# Fitting a nanobody to the helices of a flagellar chaperone

A lone phenylalanine sits among the leucines and charged side chains of one largely helical surface on our target, a flagellar biosynthesis/type III secretory pathway chaperone from Eubacteriales. The binder facing it is a nanobody, with three variable loops called CDR1, CDR2 and CDR3. Every structure and outcome here is predicted by computer, with nothing measured at the bench.

The target: MNPELKLVIFEEKKLLQDLLELLEKQYEAVVNKELMTLEKLTETIENAGKNLAAIEIKRRSLVKEEKFSEIIASSEDDHVKEVYEEIKSLLHNLELQKNTNDTIIKQNLFFTNKMINVIKPSKSAGTYNSYGKTR

The starting nanobody: QGQLVESGGGLVQPGGSLRLSCADAGSSFSDFAMGWYRQAPGKERELVARISSDGSTNYADFVKGRFTISRDNAKSTLYLQMNSLKPEDTAMYYCAKSLTIDDRTIVLYWGQGTRVTVSA

A model of the two together, with the target as the first chain:
């Protein structure tokens, strides 16, 4: 297996773990109505997503036309195979946590908009998407 | 989280055309895969089209050939050109900003949607 691809796989796992932890913190901040924490988390989560998008581009450039799962299956490195299984589990948990967070944010949309307006009174309270902003 | 705003929906007769737009006010638009999903009343949200950061496209079987997804990274805007519209295309259309890993897609940000109605 390409040594650079191994490094990308390990970096991708780390970044996925970081994003999951941030989403778990986001859930707690919504439940506890911690508006300042939510504002800071929004920026941090966006940066984590940016880093994951960049590592995904790098992985695709190394894998090209091949299937990533087939490259892993043909590897003699058991540690790489274990990390790949961990990545699949992280993706599942990320999807579950993201769906849960989207639901609870939508349920709390009125509160979130009201408190943002108190802290930043010039900001329009209006229709927001499921992430706290709508048209 | 991300700030996606869809526009361009409306009422159109069968056989007509619409162009949907999705402006991304967030950061790093060019790094993400983008997609259009739709949800008709009483149905589950379904993929319409996806475009990766490198410009590769994927279309659902039901819309292939009639719709064209594109992106303008300089304007941080995603598009869906919808031609030959049918009544079954009536739905709320959502922009999605996502990560794709080993063909699995995780939508990080959803827009609020723009309504498309196709009726005589």
């Amino acid at each position: 297996m390409n040594p650079e691809l191994k490094l990308v796989i390990f970096e991708e796992k780390k970044l996925l773990q970081d994003l999951l932890e941030l989403l778990e913190k986001q859930y707690e901040a919504v439940v506890n109505k911690e508006l300042m924490t939510l504002e800071k988390l929004t920026e941090t989560i966006e940066n984590a997503g940016k880093n994951l998008a960049a590592i995904e581009i790098k992985r695709r450039s190394l894998v090209k036309e091949e299937k990533f799962s087939e490259i892993i299956a043909s590897s003699e490195d058991d540690h790489v195979k274990e990390v790949y299984e961990e990545i699949k589990s992280l993706l599942h948990n990320l999807e579950l946590q993201k769906n849960t967070n989207d639901t609870i944010i939508k349920q709390n949309l009125f509160f979130t908009n009201k408190m943002i307006n108190v802290i930043k009174p010039s900001k329009s309270a209006g229709t927001y998407n499921s992430y706290g902003k709508t048209r | 989280q991300g700030q996606l705003v869809e526009s361009g929906g409306g009422l159109v007769q069968p056989g007509g055309s619409l162009r949907l737009s999705c402006a991304d006010a967030g950061s790093s638009f060019s790094d993400f895969a983008m997609g259009w999903y739709r949800q008709a009343p009483g149905k589950e949200r379904e993929l319409v089209a996806r475009i990766s950061s490198d410009g590769s496209t994927n279309y659902a079987d039901f819309v292939k050939g009639r719709f064209t997804i594109s992106r303008d990274n300089a304007k941080s805007t995603l598009y869906l050109q919808m031609n030959s519209l049918k009544p079954e295309d009536t739905a709320m259309y959502y922009c999605a900003k996502s990560l794709t890993i080993d063909d699995r897609t995780i939508v990080l940000y959803w827009g609020q949607g723009t309504r498309v109605t196709v009726s005589a």

Numbering runs sequentially along each chain and follows no antibody scheme. At the start, CDR1 lies along the target helix that carries Glu46 and Ala53, while CDR3 reaches the target's Phe68, Leu91 and Leu94. Each candidate is built on the running best and compared with it, beginning with this design.

## 1. Proline at 106

The first candidate puts proline in place of Ile106, a CDR3 residue that rests against the target's Leu91 and Leu94. The modelled interaction gets much weaker, and the starting design remains the running best.

No reliable pose emerges, so there are no new contacts to read. Proline has less reach than isoleucine and restricts the backbone, and either property could spoil the fit.

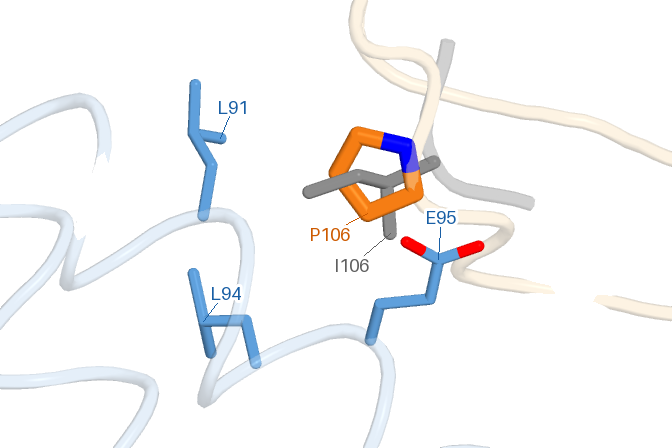
Proline in place of Ile106 near the target's Leu91, Leu94 and Glu95, with the old side chain gray, the new one orange and target residues blue. These views use one predicted model apiece and draw its polar contacts as dashes; the description keeps to bonds found in a majority of the models.

## 2. Serine at 100, leucine at 101

Two CDR3 changes come together: serine in place of Thr100 and leucine in place of Ile101. The threonine only grazes the target's Glu56 and Arg59, while the isoleucine lies against its Glu12, Leu16 and Leu91. Predicted strength is essentially unchanged, and neither change is kept.

In a shifted pose, Ser100 hydrogen-bonds to Glu56 through both backbone and side chain, and Leu101 meets the target's Arg59, Phe68 and Leu91. Both changes preserve the character of the side chain, which may be why the pair is tolerated.

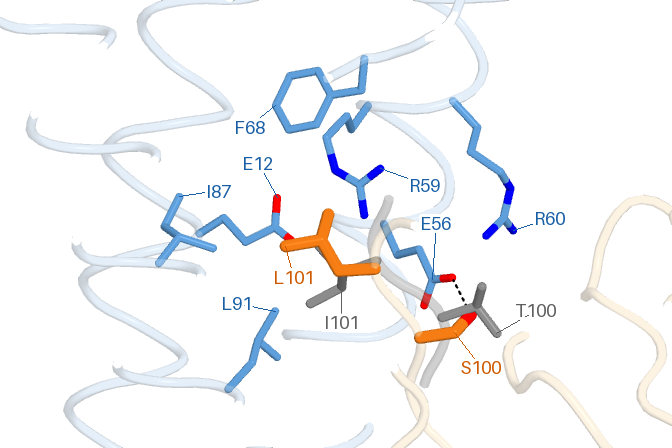
Serine in place of Thr100 and leucine in place of Ile101, with target residues including Glu56, Arg59, Phe68 and Leu91.

## 3. Asparagine at 32

In CDR1, asparagine goes in place of Phe32, whose ring covers the target's Gly49, Lys50 and Ala53. This weakens the modelled interaction, so phenylalanine stays.

Asn32 merely brushes Ala53. The pose moves, and the binder's Leu99 trades its contact with Ala53 for one with Glu56. Glycine and alanine leave a shallow patch on a helix, which a broad ring probably fills better than a small polar amide.

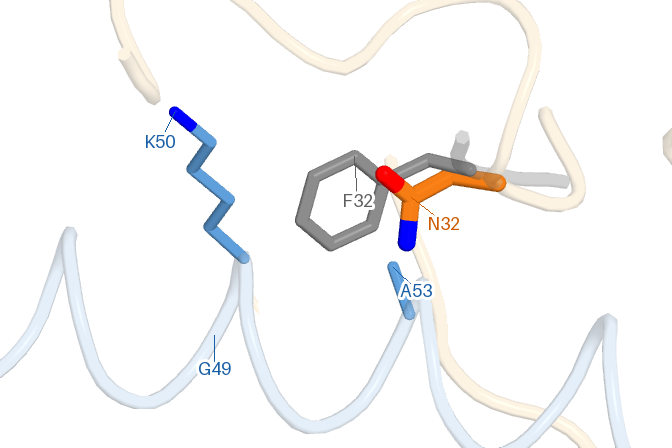
Asparagine in place of Phe32, beside the target's Gly49, Lys50 and Ala53.

## 4. Leucine at 104

Next comes leucine in place of Arg104, a CDR3 residue that leans on the target's Leu91 and forms a salt bridge with its Glu95. The modelled interaction becomes much stronger, making this the running best.

Leu104 gives up the salt bridge and sits against the target's Lys88 and Leu91. As the pose adjusts, the binder's Thr100 gains hydrogen bonds to Glu56 and Arg59, while its Ile101 leaves Leu16. Removing a positive charge near Lys88 may let the loop settle more favorably.

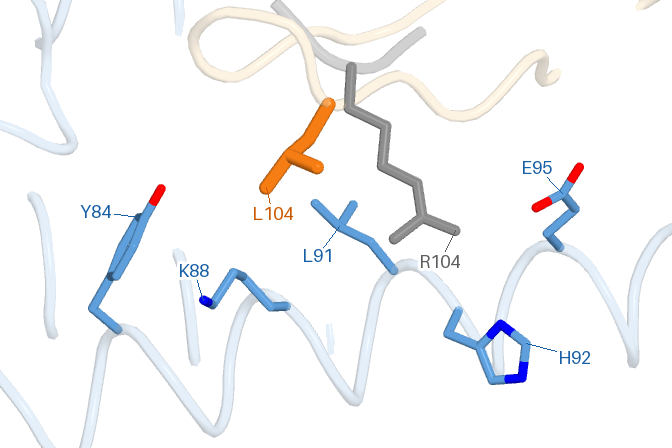
Leucine in place of Arg104, with target residues including Lys88, Leu91 and Glu95.

## 5. Tryptophan at 104

This candidate has tryptophan in place of the new Leu104, which touches the target's Lys88 and Leu91. The modelled interaction holds about level, and leucine is retained.

With a shift in pose, Trp104 lies against Leu91 and the target's His92. The position apparently has room for a large ring but gains nothing clear from it.

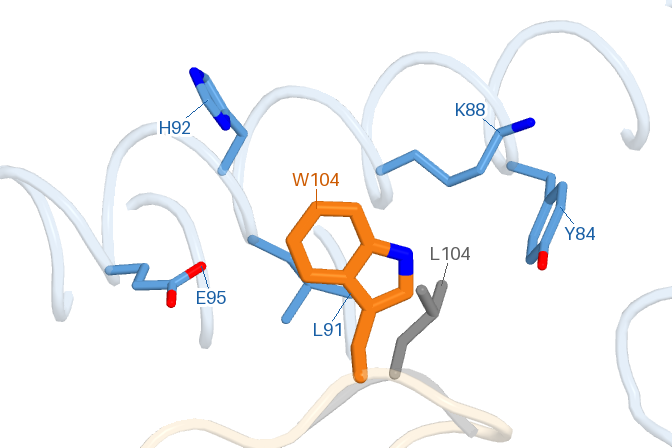
Tryptophan in place of Leu104, near the target's Lys88, Leu91 and His92.

## 6. Aspartate at 101

Aspartate goes in place of Ile101, which in the running best nestles among the target's Glu12, Arg59, Phe68 and Leu91. The result is a far weaker modelled interaction, and the change is dropped.

The nanobody can no longer be placed with confidence. A likely cause is the cost of taking a charged group out of water and setting it beside hydrophobic side chains, with Glu12 adding repulsion.

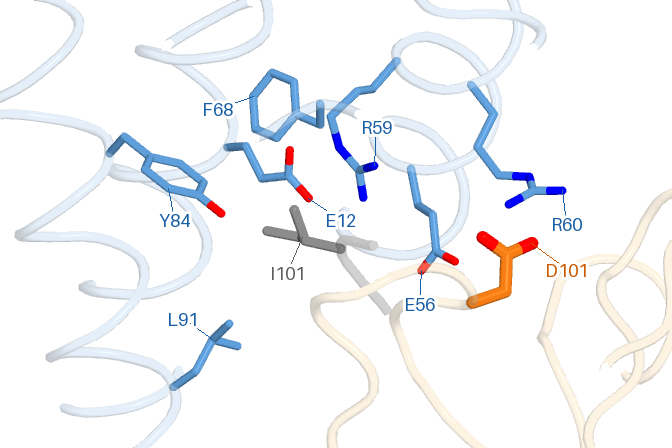
Aspartate in place of Ile101, laid onto the earlier design's pose among target residues including Glu12, Arg59, Phe68 and Leu91.

## 7. Asparagine at 106

Here asparagine stands in place of Ile106, now in contact with the target's Leu94. Predicted binding weakens sharply, so isoleucine stays.

Again there is no dependable pose. Asparagine does not lock the backbone as proline does, so the two results together suggest that the hydrophobic side chain of isoleucine itself matters.

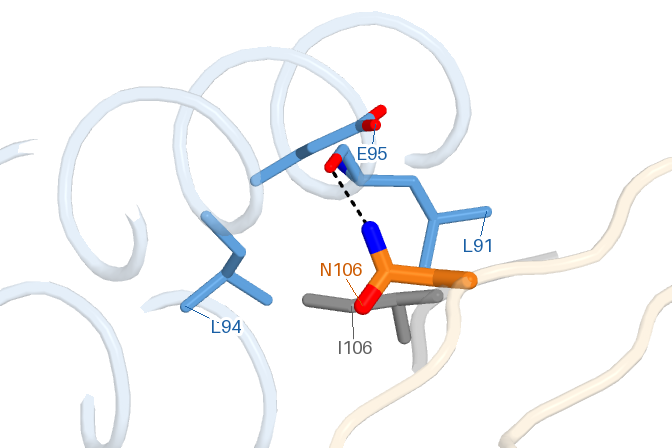
Asparagine in place of Ile106, near the target's Leu91, Leu94 and Glu95.

## 8. Leucine at 32

The change is leucine in place of Phe32, the ring lying over the target's Gly49, Lys50 and Ala53. The modelled interaction comes out much weaker, and the running best stands.

Leu32 only skims Gly49 and Ala53. The pose shifts and CDR3 loses contacts too: Leu99 with the target's Ala53, Ile101 with its Glu12, and Ile106 with its Leu94. Being hydrophobic seems insufficient here, and the flat ring may help seat the whole nanobody.

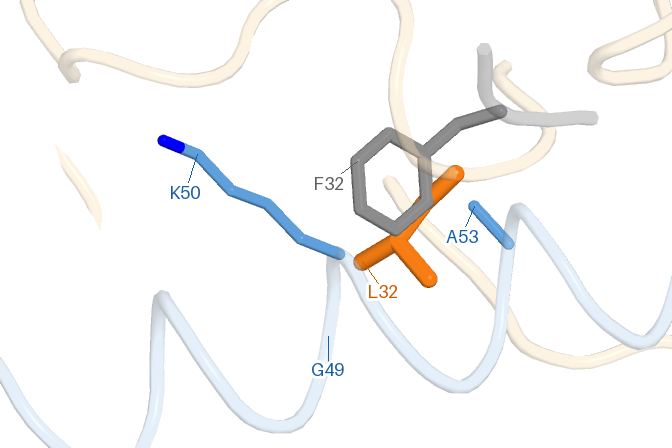
Leucine in place of Phe32, beside the target's Gly49, Lys50 and Ala53.

## 9. Lysine at 28, valine at 104

This candidate combines lysine in place of Ser28, which touches the target's Lys50 from CDR1, with valine in place of Leu104, which touches its Lys88 and Leu91. Together they greatly weaken the modelled interaction, and both are discarded.

Lys28 still meets Lys50 and adds a hydrogen bond to the target's Asn47, while Val104 keeps only Leu91. The binder's Thr100 loses its bonds to Glu56, and its Asp102 loses contact with Lys67. Repulsion between lysines or the shorter reach of valine could be responsible, but the two cannot be separated.

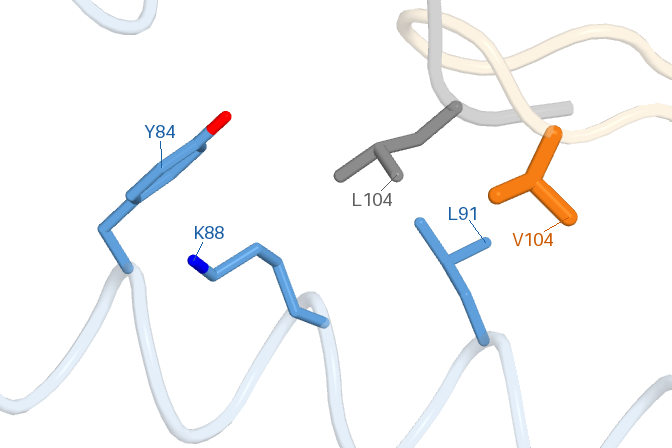
Valine in place of Leu104, near the target's Tyr84, Lys88 and Leu91.

## 10. Glutamate at 107

Glutamate goes in place of Val107, a CDR3 residue in only glancing contact with the target's Lys98. The modelled interaction is far weaker, so valine remains.

Glu107 engages Lys98 just as lightly and forms no salt bridge. Elsewhere, the binder's Leu99 comes off Ala53 and its Thr100 loses a hydrogen bond to Glu56. Valine may therefore help indirectly, by supporting the shape of the loop.

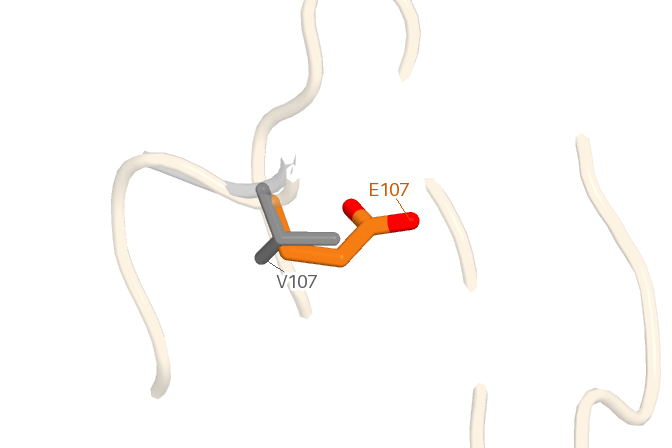
Glutamate in place of Val107, with no target residue near enough to be drawn.

## 11. Phenylalanine at 31

Back in CDR1, phenylalanine takes the place of Asp31, which just reaches the target's Ala53 and Ile57. A much weaker modelled interaction follows, and the change is set aside.

Phe31 rests against Ile57, and no contacts are lost elsewhere. The contacts do not explain this result.

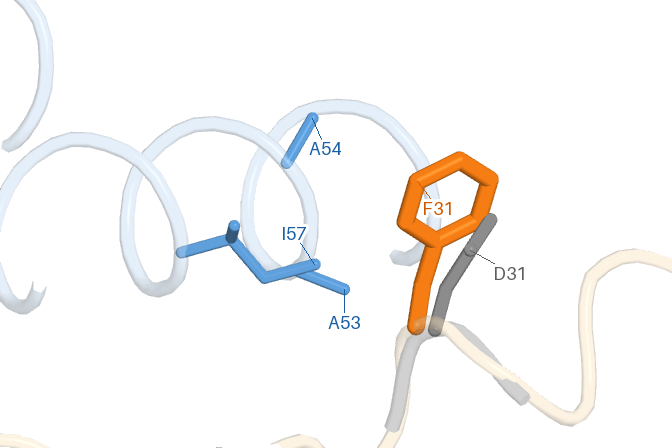
Phenylalanine in place of Asp31, near the target's Ala53, Ala54 and Ile57.

## 12. Methionine at 100

This time methionine goes in place of Thr100, which has backbone hydrogen bonds to the target's Glu56 and Arg59 and a side-chain bond to Glu56. Predicted strength hardly moves, and threonine is kept.

Met100 loses the side-chain bond but preserves the backbone ones, suggesting that this position works mainly through its backbone.

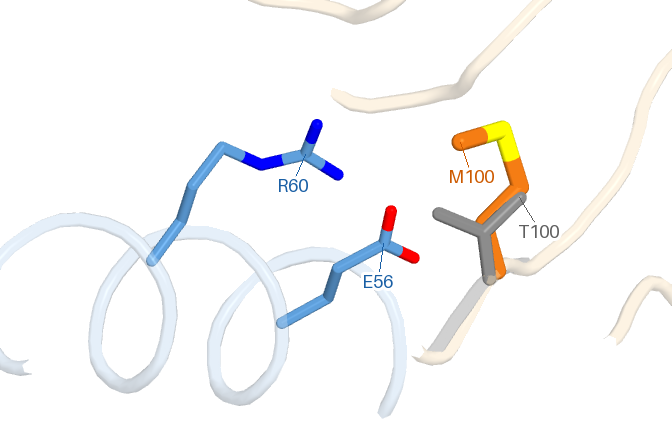
Methionine in place of Thr100, beside the target's Glu56 and Arg60.

## 13. Asparagine at 31

Asparagine goes in place of Asp31, at the fringe of the target's Ala53 and Ile57. The modelled interaction gets stronger, and this candidate becomes the running best.

Asn31 settles against Ile57, although the binder's Ser28 loses contact with Lys50. A neutral amide is plausibly easier than a charge to hold beside isoleucine. Phenylalanine also removes the charge yet fares poorly, so modest size or polarity probably matters as well.

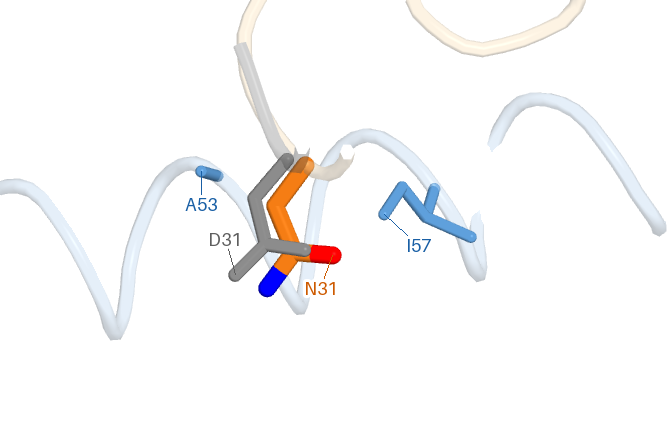
Asparagine in place of Asp31, beside the target's Ala53 and Ile57.

## 14. Aspartate at 104, histidine at 109

CDR3 receives aspartate in place of Leu104 and histidine in place of Tyr109. The leucine lies against the target's Lys88 and Leu91, while the tyrosine grazes its Ile45 and Glu46. The pair strengthens the modelled interaction, and both changes join Asn31 in the running best.

Asp104 keeps contact with Leu91, and His109 hydrogen-bonds to Glu46. That bond may help, as may a negative charge in the vicinity of Lys88, but neither change can be credited alone. In this combination, at least, position 104 need not be hydrophobic.

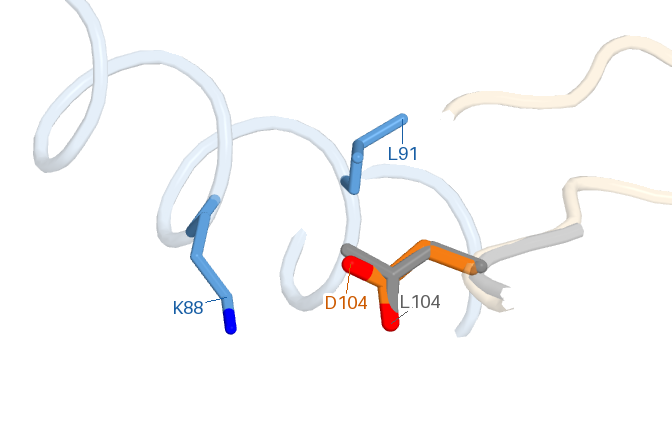
Aspartate in place of Leu104, near the target's Lys88 and Leu91.

## 15. Glutamine at 31, glutamate at 103

Two side chains grow by a carbon: glutamine in place of Asn31, which touches the target's Ile57, and glutamate in place of CDR3's Asp103, which forms a salt bridge with the target's Lys67. The modelled interaction stays about the same, and neither change is carried forward.

Both contacts survive, so the extra length seems tolerable when the chemistry is preserved.

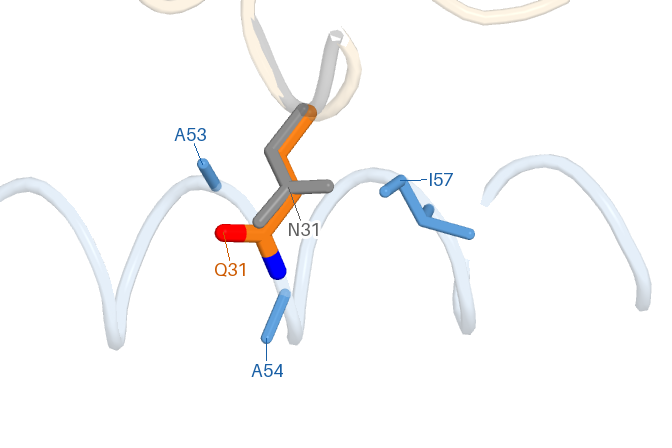
Glutamine in place of Asn31, near the target's Ala53, Ala54 and Ile57.

## 16. Leucine at 32, beside Asn31

Leucine in place of Phe32 returns on the updated running best, where the ring still covers the target's Gly49, Lys50 and Ala53. The modelled interaction again gets much weaker, and phenylalanine stays.

Leu32 holds only Ala53. The binder's Asp102 gains a hydrogen bond to Tyr84, but its Ser27 loses one to Lys50, its Leu99 leaves Ala53, and its Thr100 loses the backbone bond to Glu56. Losses across both loops once more suggest that the ring helps position them.

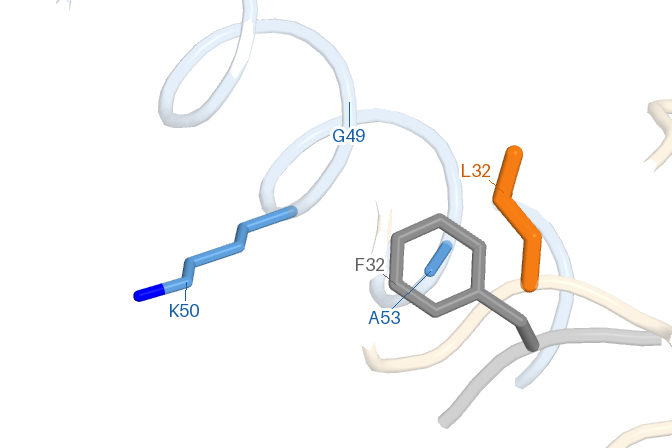
Leucine in place of Phe32, with the target's Gly49, Lys50 and Ala53.

## What this target wants from a binder

The overall best is candidate 14, which differs from the start by Asn31, Asp104 and His109. Its modelled interaction is much stronger than the starting design's, and its interface is predicted with confidence.

Its sequence: QGQLVESGGGLVQPGGSLRLSCADAGSSFSNFAMGWYRQAPGKERELVARISSDGSTNYADFVKGRFTISRDNAKSTLYLQMNSLKPEDTAMYYCAKSLTIDDDTIVLHWGQGTRVTVSA

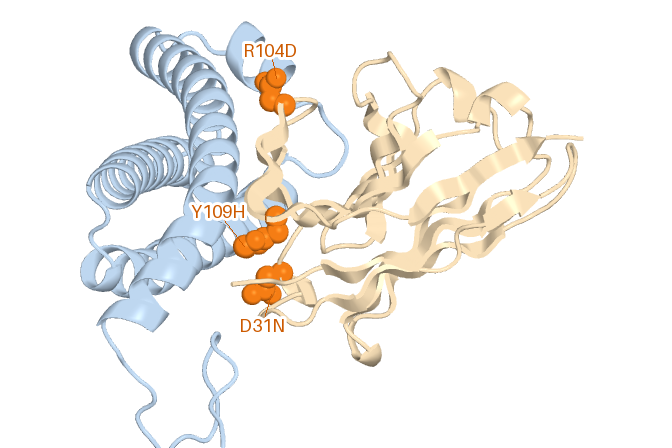
The whole final complex, with the target pale blue, the binder pale orange and the side chains that differ from the start as orange spheres.

The predictions favor three hydrophobic anchors on the binder: phenylalanine at 32 over the target's Gly49 and Ala53, isoleucine or perhaps leucine at 101 against its Phe68 and Leu91, and isoleucine at 106 against its Leu91 and Leu94.

Polar contacts surround these anchors. Binder position 100 offers its backbone to Glu56 and Arg59 and accepts different side chains, while an acidic residue at 103 pairs with Lys67. CDR2, which no candidate varies, meets the target's Arg60 through Ser52, Asp54 and Ser56. At binder position 31 the predictions prefer a neutral amide. At 104 they prefer leucine or tryptophan to arginine, and do best with aspartate there accompanied by histidine at 109.

The changes to avoid, on these predictions, are leucine or asparagine at 32, aspartate at 101, proline or asparagine at 106, and lysine at 28 combined with valine at 104. Phenylalanine at 31 and glutamate at 107 are also strongly disfavored, even though the residues they replace scarcely reach the target.